Mutating a minibinder against a bacterial response regulator

The target is a bacterial response regulator, or possibly one domain of it: MPLRWLGDDAVKPLPAVKPAGRSDFSGHRVLIVEDNDLNMEIALEFLQSLGLVCEGAENGRRAVEMFNASAPGHYEMILMDVRMPVMNGYEATREIRRLAREDARQIPIVAMTADAFSSDIKMALNAGMNEHLSKPVSIERLQEVLGQWL

Starting minibinder: MKLTRREEIRRVLRVLRELARQGVLRPENFEREVKRLFPEFGRQLREYQEANGMDFETFYRMMYGAR

The two are predicted to dock like this:
């Protein structure tokens, strides 16, 4: 039987869908980094509806400042948009990973990217990110990532 | 005092959430009612949806649907 090349997302014969994934993340605090005001407010509203305690940073520099000012373990995850003015998400991740605090190397940092091509995923991993969400972000994918890391 | 752009958006989202809780906004009338009540926000939301491959009904279910 000849093997056909299967590119990313070319064929997915997974018809079974569990009931909506975990939908209660109460007691977990996340930092969302997003420079667009509408995107930020929509994300905050949605994430809070899942029980998350959320704080927003409008750019990468602010994200680094907020993380560095926080107590260890204050944030349990960072949702990092990669394309931002002032300091992009890759730069912000590198800055965070270089901090001399115990949780800076371990905190899950999830890239929010415009493109799901392997080069973008590789850039995120090289910057020190743990996972990626390609835009447009599906509800199911976001809940899956939250459940994996929280 | 002048509201920031984020505070303006937050106020609109708050009103829409309350109308959805009351059963006034539903998936099938959401686009019409958002455009009627908040035309500027409706235009911005359309741009958001195009950028994210999401229609008004899907957005409604994300924001106000049962979990």
């Amino acid at each position: 039987m000849p093997l056909r090349w299967l590119g990313d997302d070319a064929v997915k014969p997974l018809p079974a869908v569990k009931p909506a994934g975990r939908s209660d993340f109460s007691g977990h605090r996340v930092l969302i980094v997003e420079d667009n005001d509408l995107n930020m407010e929509i994300a905050l509203e949605f994430l809070q509806s899942l029980g998350l305690v959320c704080e927003g940073a409008e750019n990468g520099r602010r994200a680094v400042e907020m993380f560095n000012a926080s107590a260890p373990g204050h944030y349990e995850m960072i949702l990092m948009d990669v394309r931002m003015p002032v300091m992009n998400g890759y730069e912000a991740t590198r800055e965070i990973r270089r901090l001399a605090r115990e949780d800076a190397r371990q905190i899950p940092i999830v890239a929010m990217t415009a493109d799901a091509f392997s080069s973008d995923i590789k850039m995120a991993l090289n910057a020190g990110m743990n996972e990626h969400l390609s835009k447009p972000v599906s509800i199911e994918r976001l809940q899956e990532v939250l459940g994996q890391w929280l | 005092m002048k509201l920031t752009r984020r505070e303006e958006i937050r106020r609109v989202l708050r009103v829409l959430r309350e109308l959805a809780r009351q059963g006034v906004l539903r998936p099938e009338n959401f686009e019409r009612e958002v455009k009627r009540l908040f035309p500027e926000f409706g235009r911005q939301l359309r741009e958001y949806q195009e950028a994210n491959g999401m229609d008004f009904e899907t957005f409604y279910r994300m924001m106000y649907g049962a979990r």

All structures and changes in binding described here are computer predictions, not laboratory measurements.

1. Problem: The starting binder is our template, the best design so far. What happens if we mutate its leucine 13 to glutamine, phenylalanine 59 to leucine and arginine 67 to threonine? Solution: The mutant is predicted to bind far worse and has no reliable placement. In the template, Leu13 and Phe59 both touch target Ile42, and Arg67 hydrogen-bonds to target Ser49. Thinning the hydrophobic cover over Ile42 may be part of the cost.

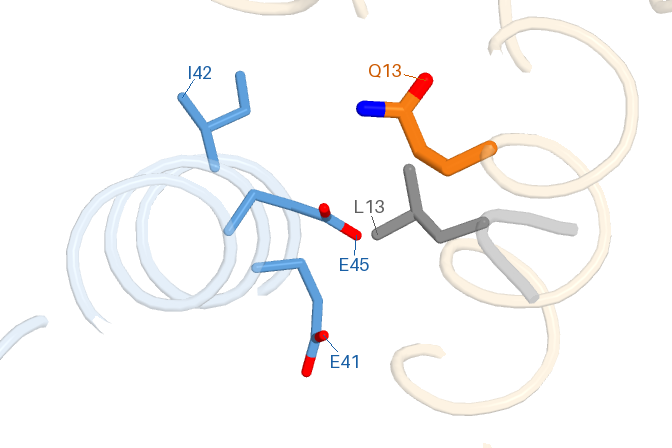
Leucine 13 to glutamine, with the old side chain gray, the new one orange, and target Glu41, Ile42 and Glu45 blue. These views use one predicted model apiece and draw its polar contacts as dashes; only those that persist from model to model count as bonds in the text.

2. Problem: How does the template respond to isoleucine 9 to valine, glutamine 44 to phenylalanine and asparagine 52 to aspartate? Solution: Predicted binding is far worse. Binder Ile9 normally rests against target Asp37, Leu38 and Glu41, and binder Asn52 against target Pro136. Valine may underfill its space and aspartate adds charge, but the mutant's position is too uncertain to tell.

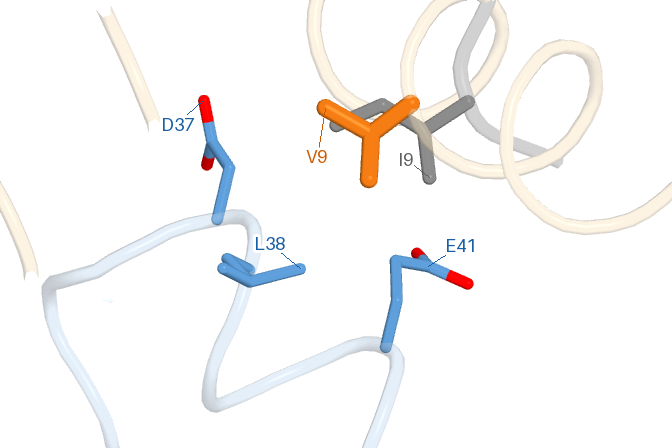
Isoleucine 9 to valine, beside target Asp37, Leu38 and Glu41.

3. Problem: What follows from arginine 6 to glutamate, arginine 10 to glutamate and arginine 67 to serine? Solution: This mutant is predicted to bind much worse, and no trustworthy complex emerges. Template Arg6 and Arg10 form salt bridges with target Glu41, and Arg6 also pairs with target Glu58. Reversing their charges probably turns attraction into repulsion.

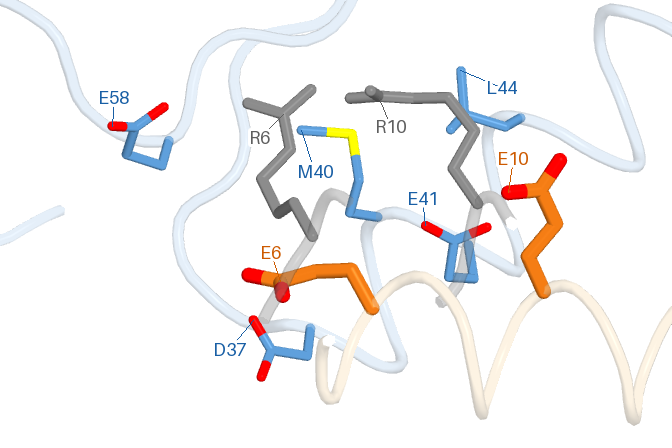
Arginines 6 and 10 to glutamate, with target Asp37, Glu41 and Glu58.

4. Problem: What about leucine 13 to arginine, arginine 17 to histidine and asparagine 52 to aspartate? Solution: The prediction is far worse binding, with no settled orientation. Arginine puts a charge where binder Leu13 meets the target's nonpolar Ile42. Histidine, shorter and mostly neutral, seems unlikely to keep the salt bridge from binder Arg17 to target Glu45.

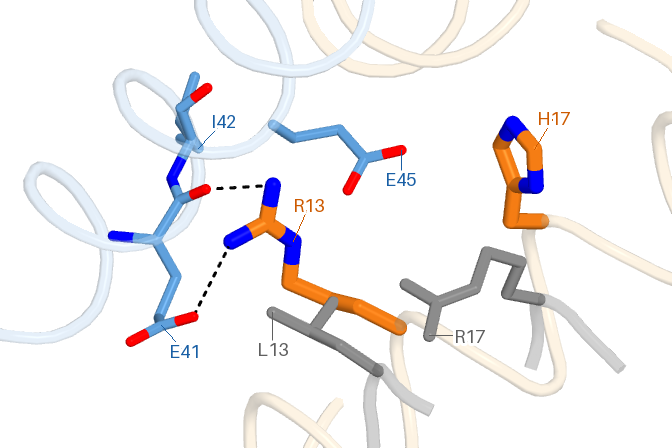
Leucine 13 to arginine and arginine 17 to histidine, near target Glu41, Ile42 and Glu45.

5. Problem: How do arginine 5 to glutamate, phenylalanine 59 to isoleucine and methionine 63 to phenylalanine fare? Solution: The mutant is predicted to bind far worse and cannot be placed with confidence. Template Arg5 touches target Asp37, which may repel a glutamate. Binder Phe59 and Met63 both meet target Ile42, where shape could matter as much as hydrophobicity.

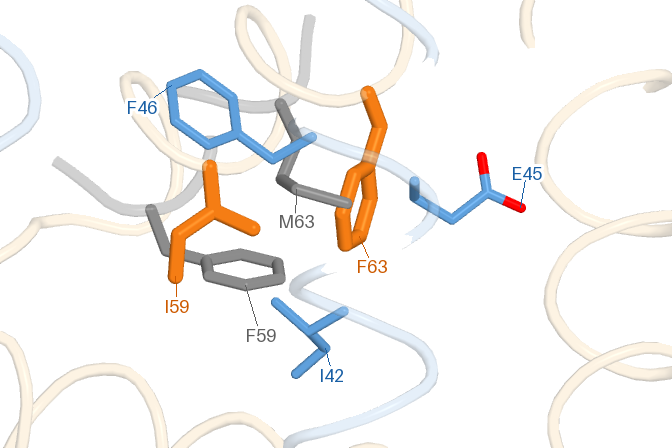
Methionine 63 to phenylalanine and phenylalanine 59 to isoleucine, with target Ile42, Glu45 and Phe46.

6. Problem: What comes of arginine 6 to tyrosine, tyrosine 48 to leucine and methionine 54 to phenylalanine? Solution: Computed binding is much worse, and the new contacts are uncertain. Tyrosine cannot supply the salt bridges of binder Arg6. Leucine may also fail to span target Leu38, Asn39 and Ile42 as the ring of binder Tyr48 does.

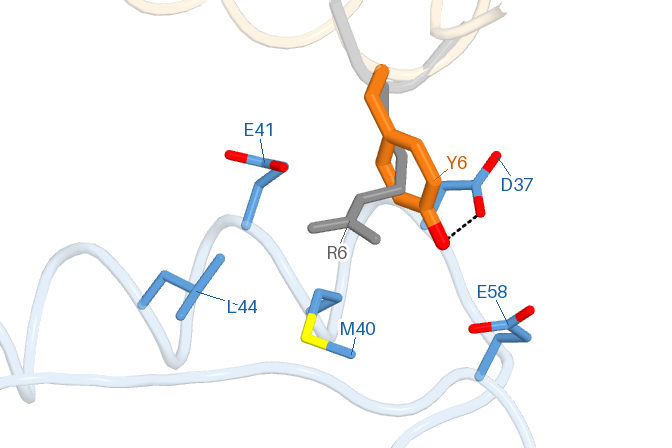
Arginine 6 to tyrosine, near target Asp37, Glu41 and Glu58.

7. Problem: What if we combine arginine 5 to leucine, arginine 6 to tyrosine and tyrosine 48 to glycine? Solution: The combination is predicted to bind far worse, without a dependable fit. It removes positive charges beside target Asp37 and Glu41. Glycine also deletes the ring lying against target Leu38 and may loosen the binder's third helix.

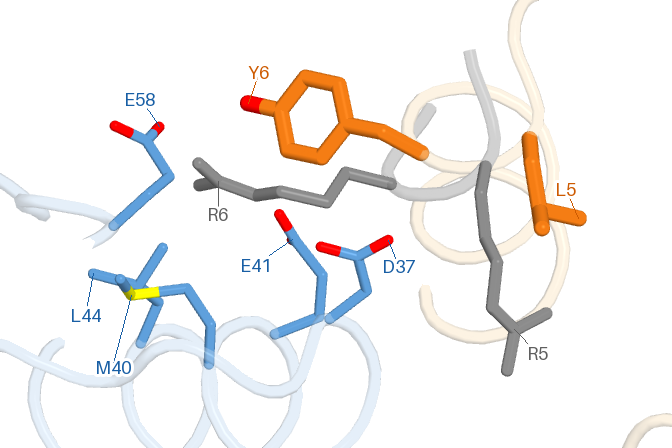
Arginine 6 to tyrosine and arginine 5 to leucine, overlaid on the template's pose by target Asp37, Glu41 and Glu58.

8. Problem: What is the effect of phenylalanine 41 to alanine, asparagine 52 to aspartate and phenylalanine 59 to tyrosine? Solution: Far worse binding is predicted, and the arrangement is unresolved. In the template these positions touch target Leu38, Pro136 and Ile42, respectively. Those nonpolar partners may be poorly served by a smaller side chain, a charge and an added hydroxyl.

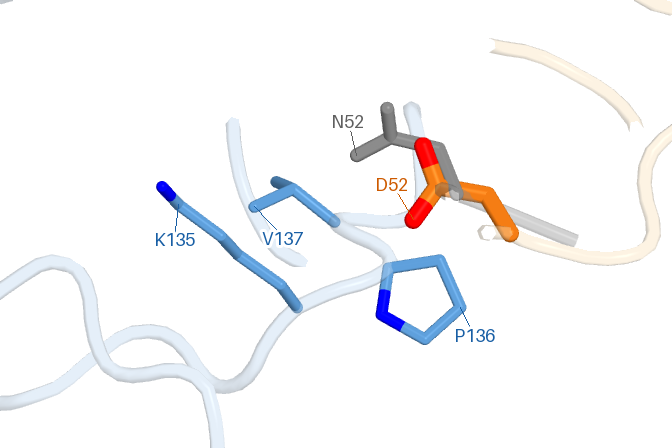
Asparagine 52 to aspartate, overlaid on the template's pose by target Lys135, Pro136 and Val137.

9. Problem: How do valine 15 to alanine and glutamate 57 to lysine fare? Solution: The mutant is predicted to bind better and becomes the template. Neither position holds a steady target contact before or after, though binder Arg14 gains a salt bridge with target Glu45. A more positive binder may suit this acidic site, and alanine favors helices, but neither mutation is tested alone.

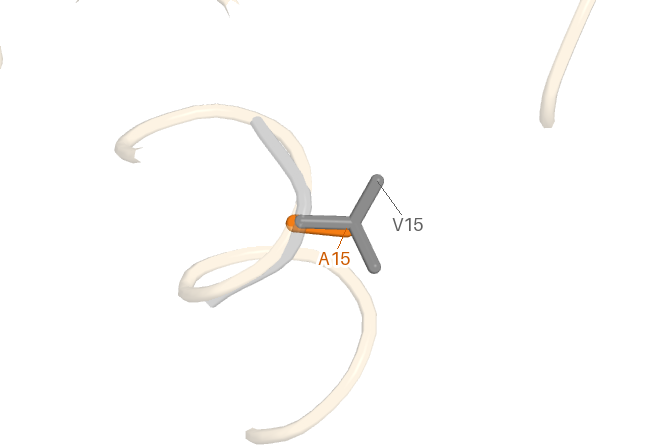
Valine 15 to alanine, with the old binder overlaid on the new pose and no target residue nearby.

10. Problem: What follows from arginine 10 to tyrosine, leucine 13 to histidine and glutamate 28 to isoleucine? Solution: This mutant is predicted to bind far worse, with no credible placement. Binder Arg10 gives up the charge that pairs with target Glu41, and a polar ring replaces binder Leu13 beside target Ile42. Either seems a likelier cause than binder position 28, which has no steady contact in the template.

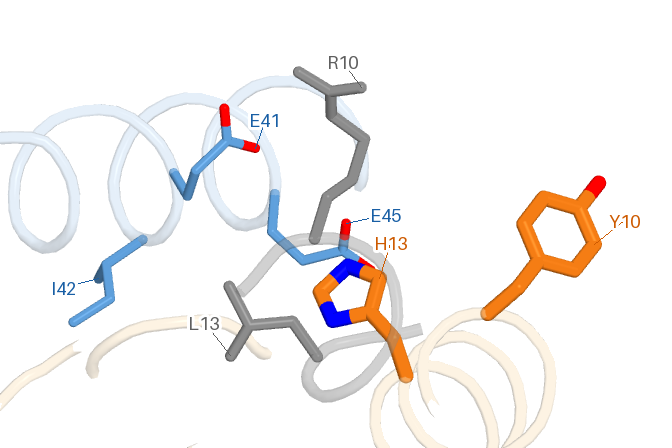
Leucine 13 to histidine and arginine 10 to tyrosine, overlaid on the template's pose by target Glu41, Ile42 and Glu45.

11. Problem: What about tyrosine 48 to phenylalanine, asparagine 52 to glutamine and methionine 63 to phenylalanine? Solution: Predicted binding is much worse, and the binder shifts. Its Phe48 keeps the tyrosine's neighbors, but Gln52 meets target Lys135 instead of Pro136, and Phe63 retains target Ile42 without Glu45. Binder Leu13 leaves target Ile42, and the binder's Arg14 bridge breaks. Even conservative mutations can apparently add up to a misfit.

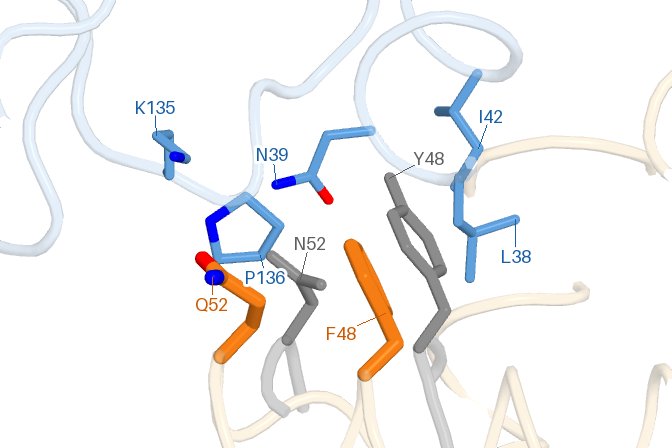
Tyrosine 48 to phenylalanine and asparagine 52 to glutamine, with target Leu38, Asn39, Ile42, Lys135 and Pro136.

12. Problem: What comes of lysine 2 to proline and phenylalanine 41 to isoleucine? Solution: The mutant is predicted to bind worse. Binder position 2 has no steady contact either way. Binder Phe41 reaches target Leu38, whereas isoleucine does not hold that contact. The binder's Leu45 now touches Leu38, apparently without making up for the ring.

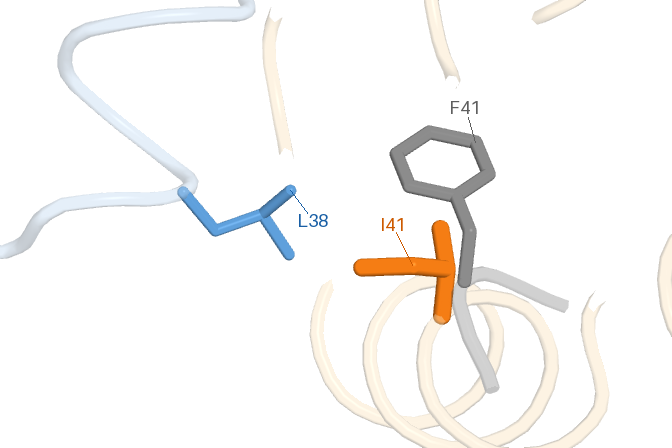
Phenylalanine 41 to isoleucine, beside target Leu38.

13. Problem: What if we combine lysine 2 to proline, arginine 11 to asparagine and glutamine 22 to glutamate? Solution: Better binding is predicted, and all three enter the template. None of these positions steadily touches the target before or after, so contacts do not explain the gain. It comes despite a loss of positive charge, which argues against net charge as a simple guide. Since Pro2 appears here too, binder Ile41 is the likelier culprit in mutant 12.

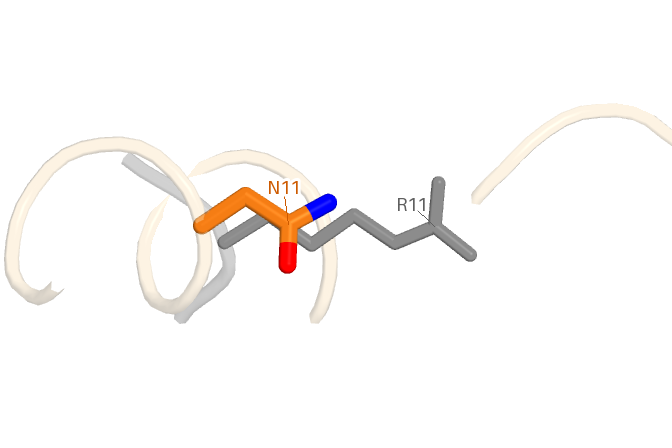
Arginine 11 to asparagine, with no target residue close enough to draw.

14. Problem: What is the effect of glutamine 44 to methionine, methionine 62 to phenylalanine and alanine 66 to proline? Solution: This mutant is predicted to bind better and takes over as template. Binder Met44 settles against target Leu38, which glutamine only grazes. Binder Phe62 keeps target Phe46 and trades Ile139 for Pro136, Val137 and Ser138, while position 66 still lacks a steady contact. Elsewhere, binder Arg6 gains target Met40, and binder Leu13, Arg14 and Met63 lose target Glu45. Broader nonpolar contact plausibly outweighs those losses, though no single mutation can be credited.

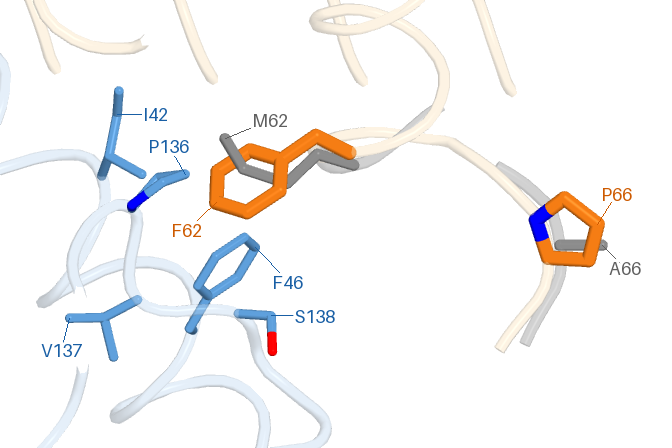
Methionine 62 to phenylalanine and alanine 66 to proline, with the old binder overlaid on the new pose by target Phe46, Pro136, Val137 and Ser138.

15. Problem: How does the template respond to leucine 13 to valine and phenylalanine 62 to leucine? Solution: Modelled binding is far worse. Binder Val13 touches target Glu45 instead of Glu41 and Ile42, and binder Leu62 keeps only target Phe46. Both side chains may be too small. Binder Arg5 also loses a salt bridge to target Asp37, and the returning bridge from binder Arg14 to target Glu45 does not compensate.

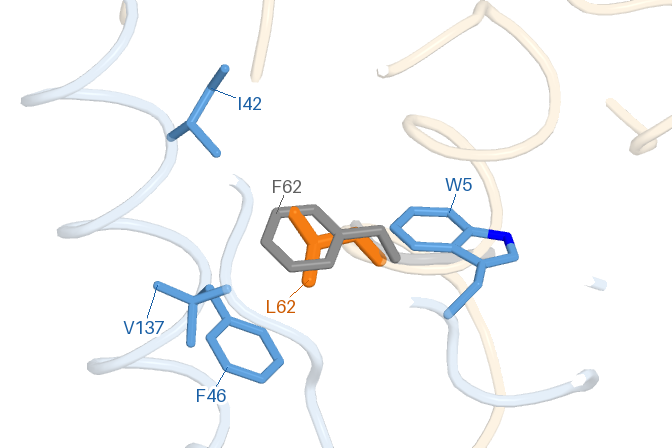
Phenylalanine 62 to leucine, with the old binder overlaid on the new pose by target Trp5, Ile42, Phe46 and Val137.

16. Problem: What about arginine 6 to lysine and tyrosine 48 to phenylalanine? Solution: The mutant is predicted to bind far worse. Although still positive, binder Lys6 loses target Met40 and the Glu41 salt bridge, perhaps lacking arginine's reach. Binder Phe48 keeps its neighbors, but Asn52 and Phe62 leave target Pro136, and Phe62 also leaves Val137. New contacts with target Glu45 and Ile139 bring no rescue.

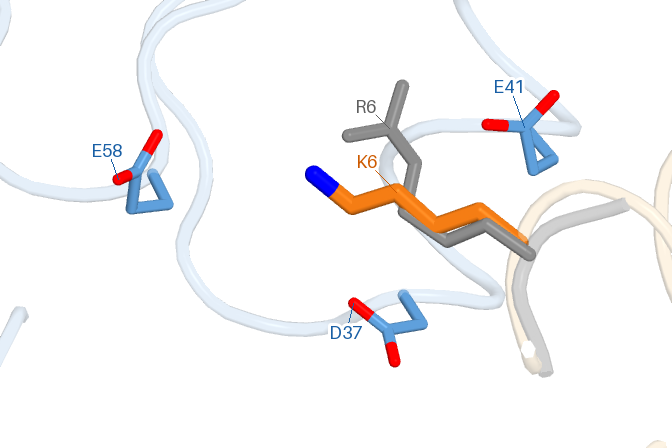
Arginine 6 to lysine, with the old binder overlaid on the new pose by target Asp37, Glu41 and Glu58.

17. Problem: What follows from arginine 6 to glutamine, tyrosine 48 to phenylalanine and arginine 67 to leucine? Solution: Much worse binding is predicted. Binder Gln6 loses target Met40 and the Glu41 salt bridge, while binder Phe48 and Leu67 keep the old partners. The lost bridge is a plausible cause, but the missing tyrosine hydroxyl could matter too.

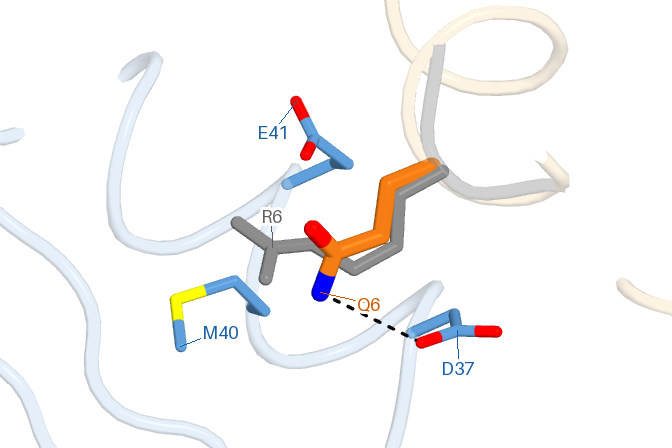
Arginine 6 to glutamine, with the old binder overlaid on the new pose by target Asp37, Met40 and Glu41.

18. Problem: How do arginine 5 to alanine, arginine 6 to methionine and tyrosine 48 to phenylalanine fare? Solution: This mutant is predicted to bind far worse. Binder Ala5 only brushes target Asp37, and binder Met6 keeps arginine's neighbors, but neither forms a salt bridge. Contacts with target Pro136 and Val137 disappear as others form with Glu45 and Ile42. Filling the space without the charge seems insufficient, although binder Phe48 again clouds the interpretation.

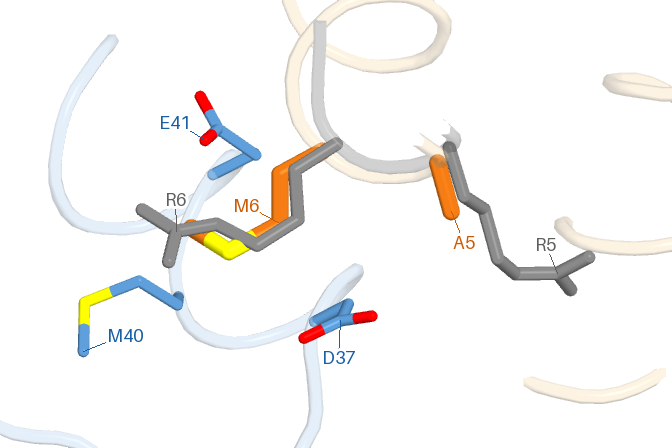
Arginine 6 to methionine and arginine 5 to alanine, with the old binder overlaid on the new pose by target Asp37, Met40 and Glu41.

The best design is mutant 14, which also carries the mutations of mutants 9 and 13 and is predicted to bind far better than the start: MPLTRREEIRNVLRALRELAREGVLRPENFEREVKRLFPEFGRMLREYQEANGMDFKTFYRFMYGPR

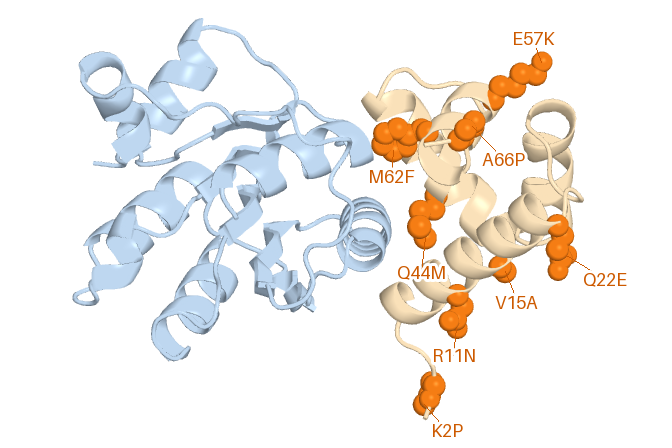
The final complex, with the target pale blue, the binder pale orange and side chains that differ from the start as orange spheres.

The predictions favor arginines at binder positions 5, 6, 10 and 17, paired with the target's acidic Asp37, Glu41 and Glu45. Alongside them, they favor full hydrophobic cover of target Leu38 and Ile42, supplied by binder Ile9, Leu13, Phe41, Met44, Tyr48, Phe59 and Met63. An aromatic ring at binder position 62 spans target Phe46 and the loop around Pro136, which binder Asn52 and Met54 also touch.

Because every mutant carries several mutations, preferences at single positions remain inferences. Within that limit, the predictions disfavor replacing the binder's Arg6, even with lysine, making Leu13 smaller or polar, shrinking the rings at 41, 59 or 62, and altering Tyr48 or Asn52. They favor preserving the bridges to target Glu41 and the nonpolar fit beside them over collecting extra contacts with target Glu45.